The target is a DUF3846 domain-containing protein from Bifidobacterium, possibly a single domain of the full protein. Its site spans helices, strands and loops, and mixes hydrophobic side chains with polar and charged ones.

Target sequence: MKAYVYDATTQQAHVEEFEPEGALRMLQTAVGGCVECCTPDMLRVRNIDMWVNEECLLLDDAPFAFTVLVNNHPVPVFGNAVFTRVDEQGDTVGLTDGDLAVLEHMLA

The starting design, a 78-residue minibinder: QDLADRFARRARRERRLMNRKLTDPENRARAERFYRQLIDLVVQLAGTTDPEAAEEIAFKAKQGESRLIRFYFEVLDQ

In silico complex, binder last:
């Protein structure tokens, strides 16, 4: 399965491969801690979730990543962000090639 | 535990907000099913002492919150 990882330090993204059973550990490793789901408005309708470090919005020294709309409000994202697809059961699954193209365009 | 209490408070707040805005009985019933699924996970989390198991249950609860919020936006945009 594929995830899209945005590195806030380098301002670059890459594809990370993961197994379904290892989804949580992949997310924790990529964000560097406990994860929180914060889904931008434009991704909500595309069944793509955004995962961030639960504590980065409270940390002074986390690098700025990007700004997105959440419930029509501009929200700055700090630290790494990881994007995954969600299925009809609410489970975390891999991104499609179409999902990756959307994310690359949104974050370019 | 403290994490389970936070999930429970958020879920109850979202349920109250949804019930004020959802007028269609079918959509209210669907929202109630998502809410019950989320609360079941919160109860499991509160009863779990193994830290690794608690992390997995909390992850599922966060996925359930995302699904509930996504459903809410889908039905109100119609």
């Amino acid at each position: 399965m594929k995830a899209y990882v945005y590195d806030a330090t380098t301002q670059q993204a890459h594809v990370e491969e993961f197994e379904p059973e290892g989804a949580l550990r992949m997310l924790q490793t990529a964000v560097g801690g406990c994860v929180e789901c914060c889904t931008p408005d434009m991704l909500r309708v595309r069944n793509i979730d955004m995962w961030v470090n639960e504590e980065c919005l409270l940390l002074d020294d986390a690098p700025f990543a990007f700004t997105v709309l959440v419930n029509n409000h501009p929200v700055p994202v700090f630290g790494n962000a990881v994007f995954t697809r969600v299925d009809e059961q609410g489970d975390t699954v891999g991104l499609t090639d179409g999902d990756l193209a959307v994310l690359e365009h949104m974050l370019a | 535990q403290d994490l389970a209490d936070r999930f429970a408070r958020r879920a109850r707040r979202e349920r109250r907000l949804m019930n004020r805005k959802l007028t269609d009985p079918e959509n209210r019933a669907r929202a109630e099913r998502f809410y019950r699924q989320l609360i079941d996970l919160v109860v499991q989390l509160a009863g779990t002492t193994d830290p690794e198991a608690a992390e997995e249950i909390a992850f599922k609860a966060k996925q359930g919150e995302s699904r509930l919020i996504r459903f809410y936006f889908e039905v109100l945009d119609q």

The binder meets the site mainly through its third helix, with a little help from its first. Nothing here is measured: all structures and outcomes come from a computer model. Every mutation is in the binder, and each mutant is compared with the parent sequence, meaning the best design so far.

Q: What does K62S+R67Y do?

A: The mutant is far less likely to bind, by the model. In the parent's third helix, K62 hydrogen-bonds to the backbone of target V35, rests on W51 and forms a salt bridge with E54, while R67 hydrogen-bonds to the backbone of target E88 and Q89. Serine is too short to replace lysine, and tyrosine lacks arginine's charged tip. No reliable pose emerges, and either mutation could be responsible.

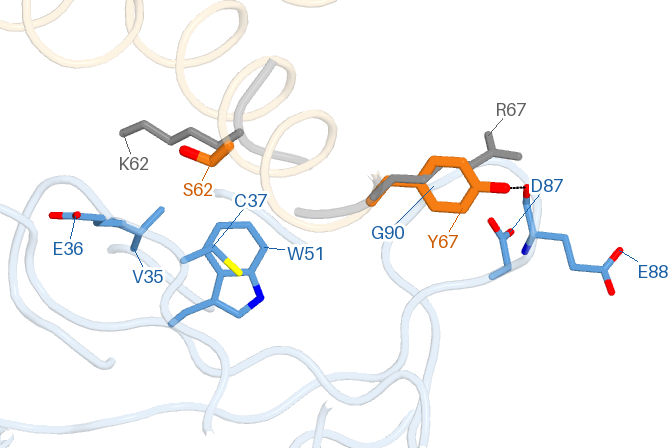
K62S+R67Y near target V35, E36, W51 and E88, with old side chains gray, new ones orange and target residues blue. Here and below, any dashes link polar atoms that lie close in one sampled model; some don't hold up in repeat predictions, and the text doesn't count them.

Q: How does K60R+I69K fare?

A: It is expected to be a stronger binder and becomes the parent sequence. Both positions are in the third helix. Position 60 has no lasting target contact with either side chain, and position 69 only grazes target R44 before and after, so the contacts do not explain the gain.

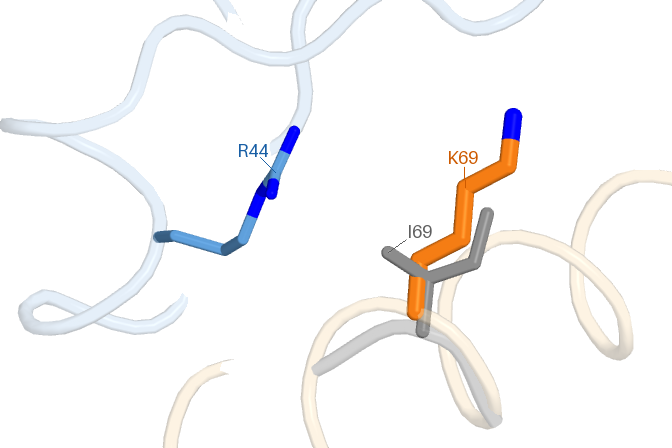
I69K beside target R44.

Q: What comes of E74K?

A: By the model, this mutant is more likely to bind, and it is carried forward. Near the end of the third helix, E74 has no lasting contact, whereas K74 just brushes target N47. So light a touch explains little; the charge reversal may suit a site with several acidic residues.

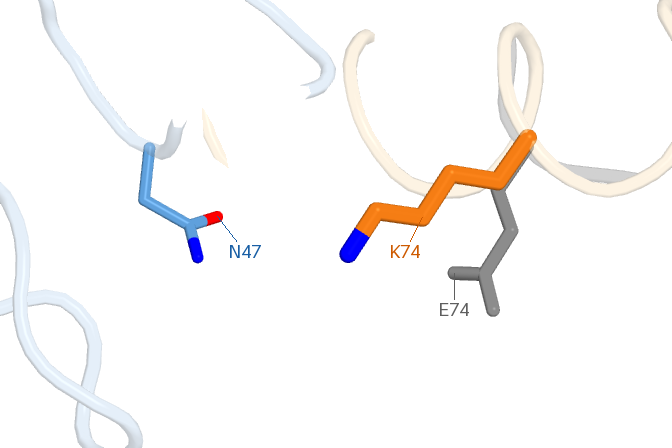
E74K beside target N47.

Q: What about A31V+F73Y?

A: A stronger binder is expected, and both mutations join the parent sequence. Position 31, in the second helix, stays off the target. F73, in the third, lies against target D41, R44 and V45; Y73 keeps R44 and both rests on and hydrogen-bonds to N71. Elsewhere, binder R10 gains a salt bridge with target E36, and binder R67 loses its bond to the Q89 backbone. Tyrosine's hydroxyl plausibly helps, though neither mutation is tested alone.

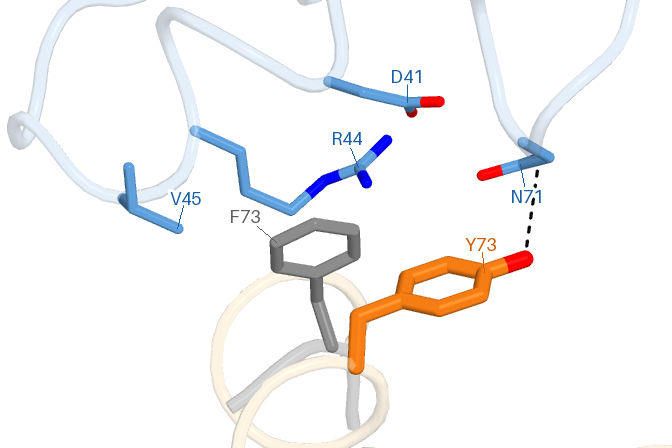
F73Y among target D41, R44, V45 and N71.

Q: What happens with G64L+R70G?

A: The mutant is expected to be a much weaker binder and is dropped. Midway along the third helix, L64 merely grazes target Q89 and G90, where glycine had no lasting contact. Binder R70 hydrogen-bonds to the backbone of target R44 and I48, lies against R44 and N47, and forms a salt bridge with D49. Glycine gives up nearly all of this, which probably matters more than the new bonds binder R60 and K62 pick up, though G64L may share the blame.

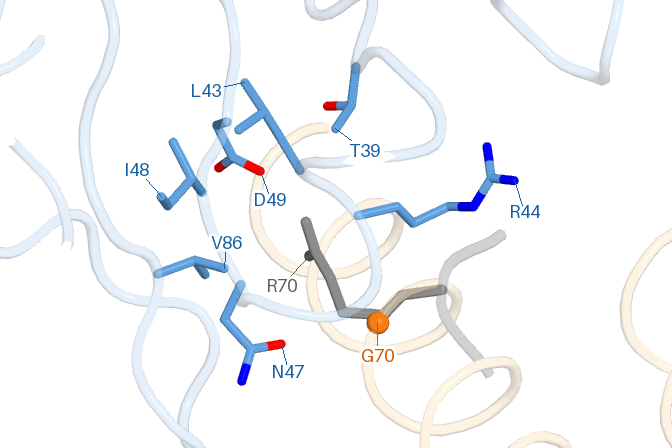
R70G amid target R44, N47, I48 and D49.

Q: How does F59H+R70D compare?

A: Binding is far less likely, by the model, so the parent stays. Binder F59, in the third helix, nestles against target L24, L27 and W51, a hydrophobic patch that probably suits polar histidine poorly. Aspartate at 70 would bring a negative charge toward target D49. The mutant has no dependable pose, so these remain inferences.

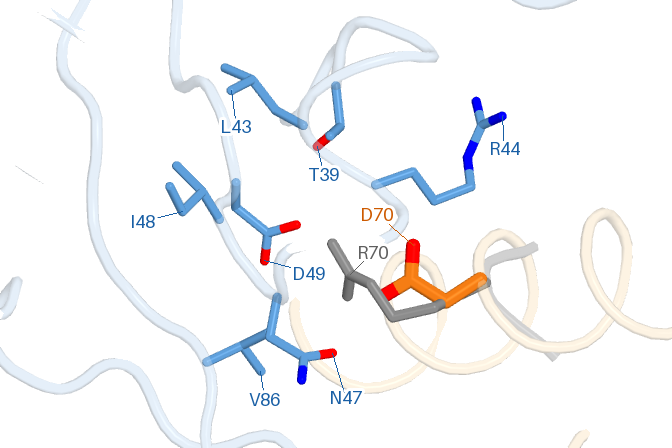
R70D, laid onto the parent's pose, near target R44, I48 and D49.

Q: What does F59M+R70K do?

A: This mutant is expected to be a far weaker binder and is set aside. Methionine stays hydrophobic but offers target L24, L27 and W51 no ring. Lysine stays positive but cannot donate hydrogen bonds as widely as arginine. The model cannot place the binder with confidence, and the pair does not reveal which loss matters.

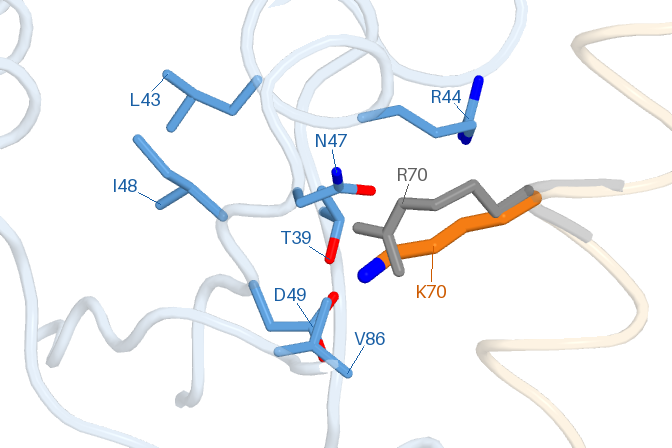
R70K, laid onto the parent's pose, near target R44, I48 and D49.

Q: What is the effect of R60K?

A: The mutant is about as likely to bind, by the model, and R60 stays. Arginine has no lasting contact here, and lysine only brushes target D91. Since undoing K60R changes so little, I69K probably supplied the gain when the two came together.

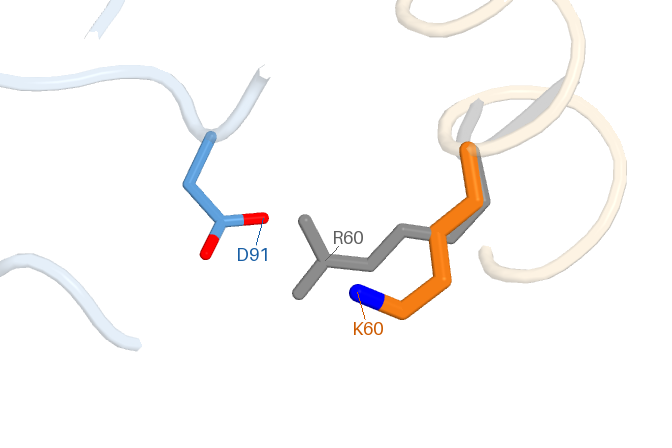
R60K beside target D91.

Q: What about F59M alone?

A: A much weaker binder is expected, and F59 is retained. With the ring gone from target L24, L27 and W51, no reliable pose remains. Hydrophobicity alone seems insufficient; the patch appears to need phenylalanine's flat, rigid shape. This mutation could also account for the whole result of F59M+R70K, leaving lysine at 70 unjudged.

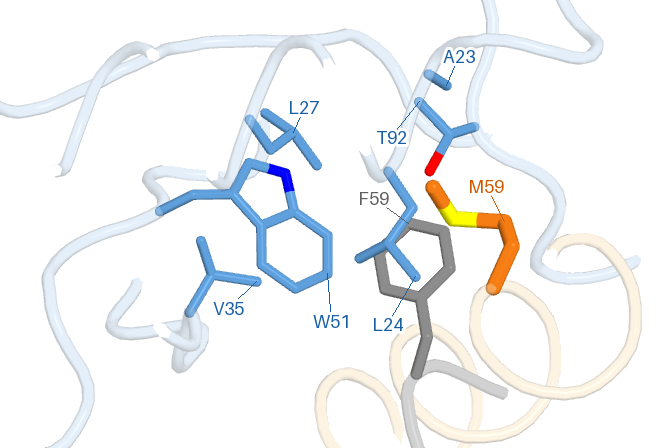
F59M near target L24, L27 and W51.

Q: How does E55D fare?

A: It is expected to be neither a stronger nor a weaker binder, so the parent is unchanged. In the third helix, E55 forms a salt bridge with target R25; the shorter aspartate loses it and just skims L24 and Q28. That bridge apparently contributes little.

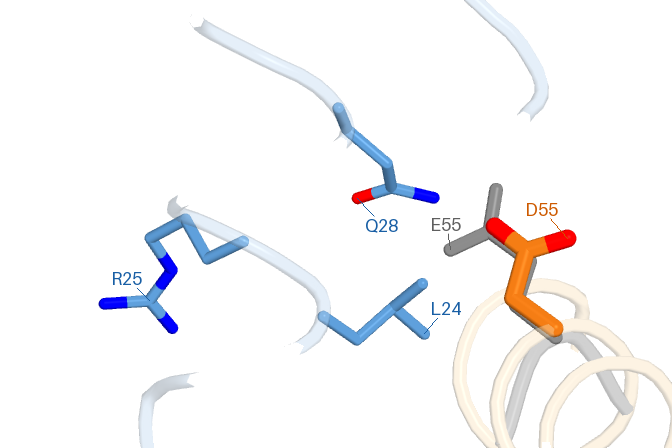
E55D near target L24, R25 and Q28.

Q: What comes of F59M+R70E?

A: The model makes this mutant far less likely to bind, and it is discarded. The ring against target L24, L27 and W51 is gone, and glutamate would replace attraction to target D49 with repulsion. No trustworthy pose appears, but F59M does that by itself, so the cost of R70E is unknown.

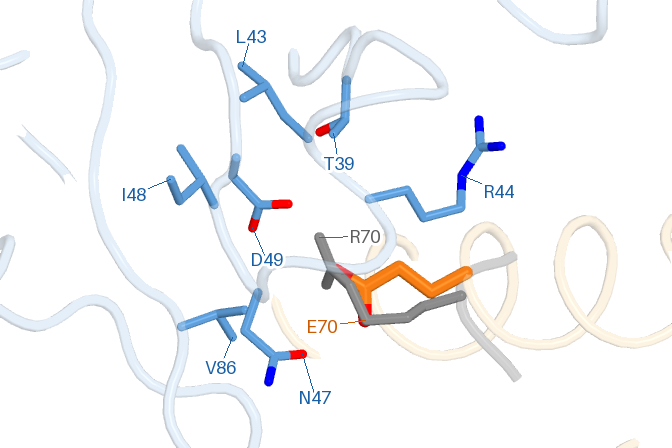
R70E, laid onto the parent's pose, near target R44, I48 and D49.

Q: What happens with F59M+S66N?

A: It is expected to be a much weaker binder and is not kept. Binder S66, in the third helix, hydrogen-bonds to target D49. Asparagine could also donate a bond, though it needs more room. The binder again lacks a reliable pose, so S66N fails to rescue F59M, and its own effect is hidden.

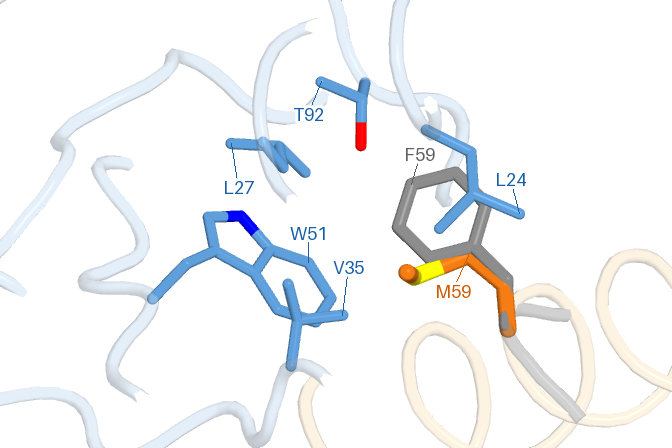
F59M, laid onto the parent's pose, near target L24, L27 and W51.

Q: How does F59W+R67H compare?

A: By the model it is much less likely to bind, and the parent stands. W59 still lies against target L24, L27 and W51 and also reaches A23 and T92. H67 rests on target Q89, as arginine did, and adds G90. Binder K62 gains a salt bridge with target E36 as binder R10 loses one. The contacts do not clearly explain the drop: tryptophan may be too bulky, or histidine a poor substitute for arginine.

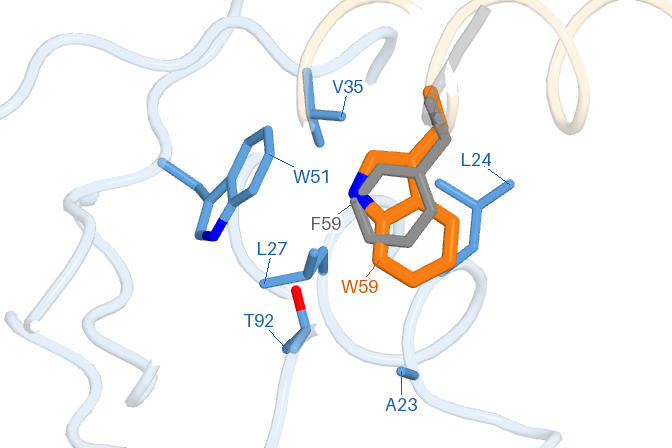
F59W among target A23, L24, L27, W51 and T92.

Q: What does K62H+Q63N do?

A: The expectation is a far weaker binder, so neither mutation is kept. In the parent, K62 and Q63 both lean on target W51, with K62 bonding to E54 and the V35 backbone, and Q63 to T92. Both replacements are shorter, and histidine is mostly uncharged, so they may fall short of these partners. The model finds no convincing pose, and the two effects cannot be separated.

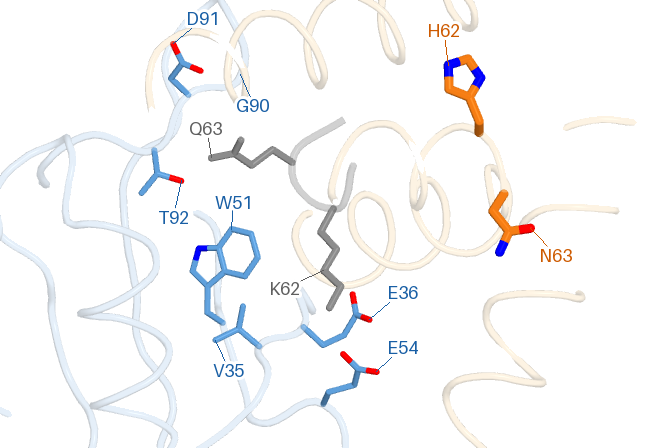
K62H+Q63N, laid onto the parent's pose, near target V35, W51, E54 and T92.

Q: What is the effect of R6Q?

A: This mutant is less likely to bind, by the model, and R6 stays. From the first helix, R6 forms a salt bridge with target E54, whereas neutral glutamine makes no lasting contact. The bridge to target E36 also passes from binder R10 to K62. Positive charge facing this acidic area appears useful.

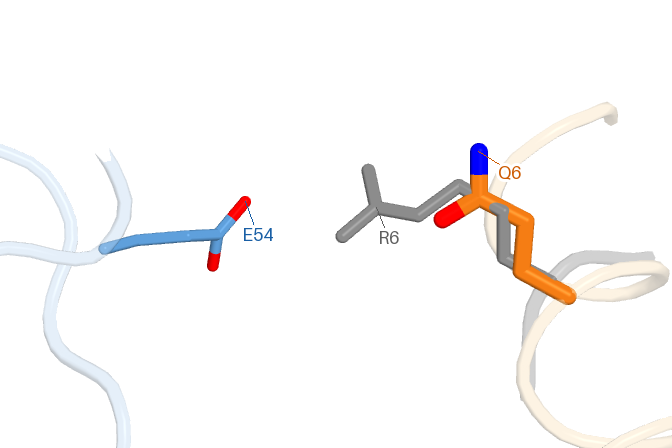
R6Q beside target E54.

Q: What about L3R+L17D?

A: It is expected to be a stronger binder and becomes the parent sequence. Both positions are in the first helix, and neither leucine has a lasting target contact. D17 stays off the target too, but R3 forms a salt bridge with target E54, apparently taking over from binder R6. That bridge is the likelier source of the gain, though it is not tested alone.

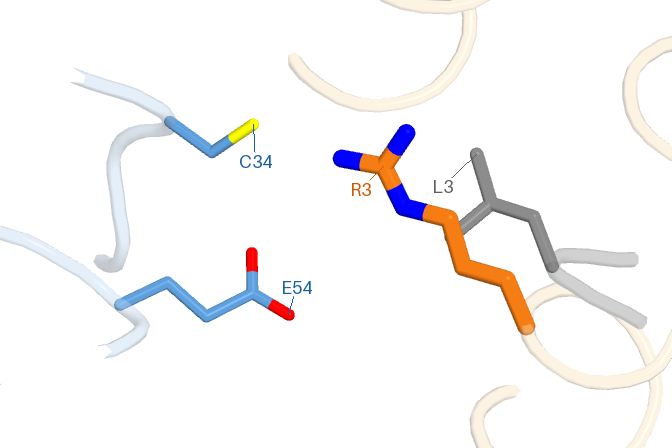
L3R near target C34 and E54.

This mutant is the best design overall. It carries L3R+L17D+A31V+K60R+I69K+F73Y+E74K, has a confidently modelled interface, and is expected to be a far stronger binder than the starting design.

Final sequence: QDRADRFARRARRERRDMNRKLTDPENRARVERFYRQLIDLVVQLAGTTDPEAAEEIAFRAKQGESRLKRFYYKVLDQ

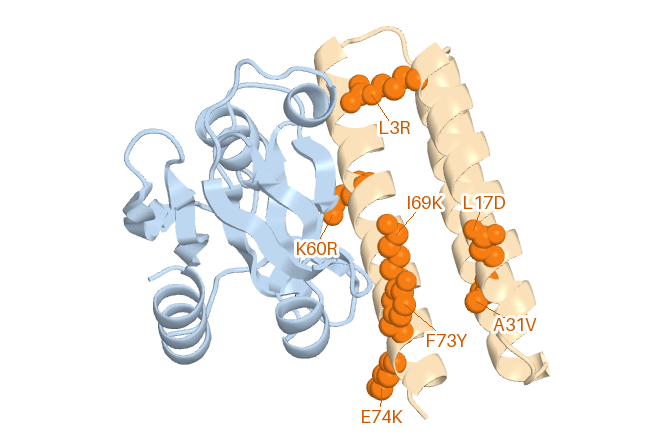
The final complex, with the target pale blue, the binder pale orange and side chains that differ from the start as orange spheres.

The predictions favor phenylalanine at binder position 59, against target L24, L27 and W51. Methionine there is very costly by itself, and histidine and tryptophan appear only in much poorer mutants. They also favor positive side chains facing the target's acids: R3 or R6 and K62 toward E54, R10 toward E36, and R70 toward D49.

Along the third helix, the favored design keeps long polar side chains, K62 and Q63 across target W51 and R67 and R70 reaching the target backbone, with small S66 bonding to D49. These are changed only in pairs, so their individual worth is uncertain. Tyrosine at 73 appears to suit target R44 and N71, and lysine is favored at 74 and probably 69, while positions 55 and 60 tolerate the conservative swaps tried. On these predictions, avoid replacing the F59 ring, shortening the long polar side chains, or removing positive charge opposite target E54 and D49.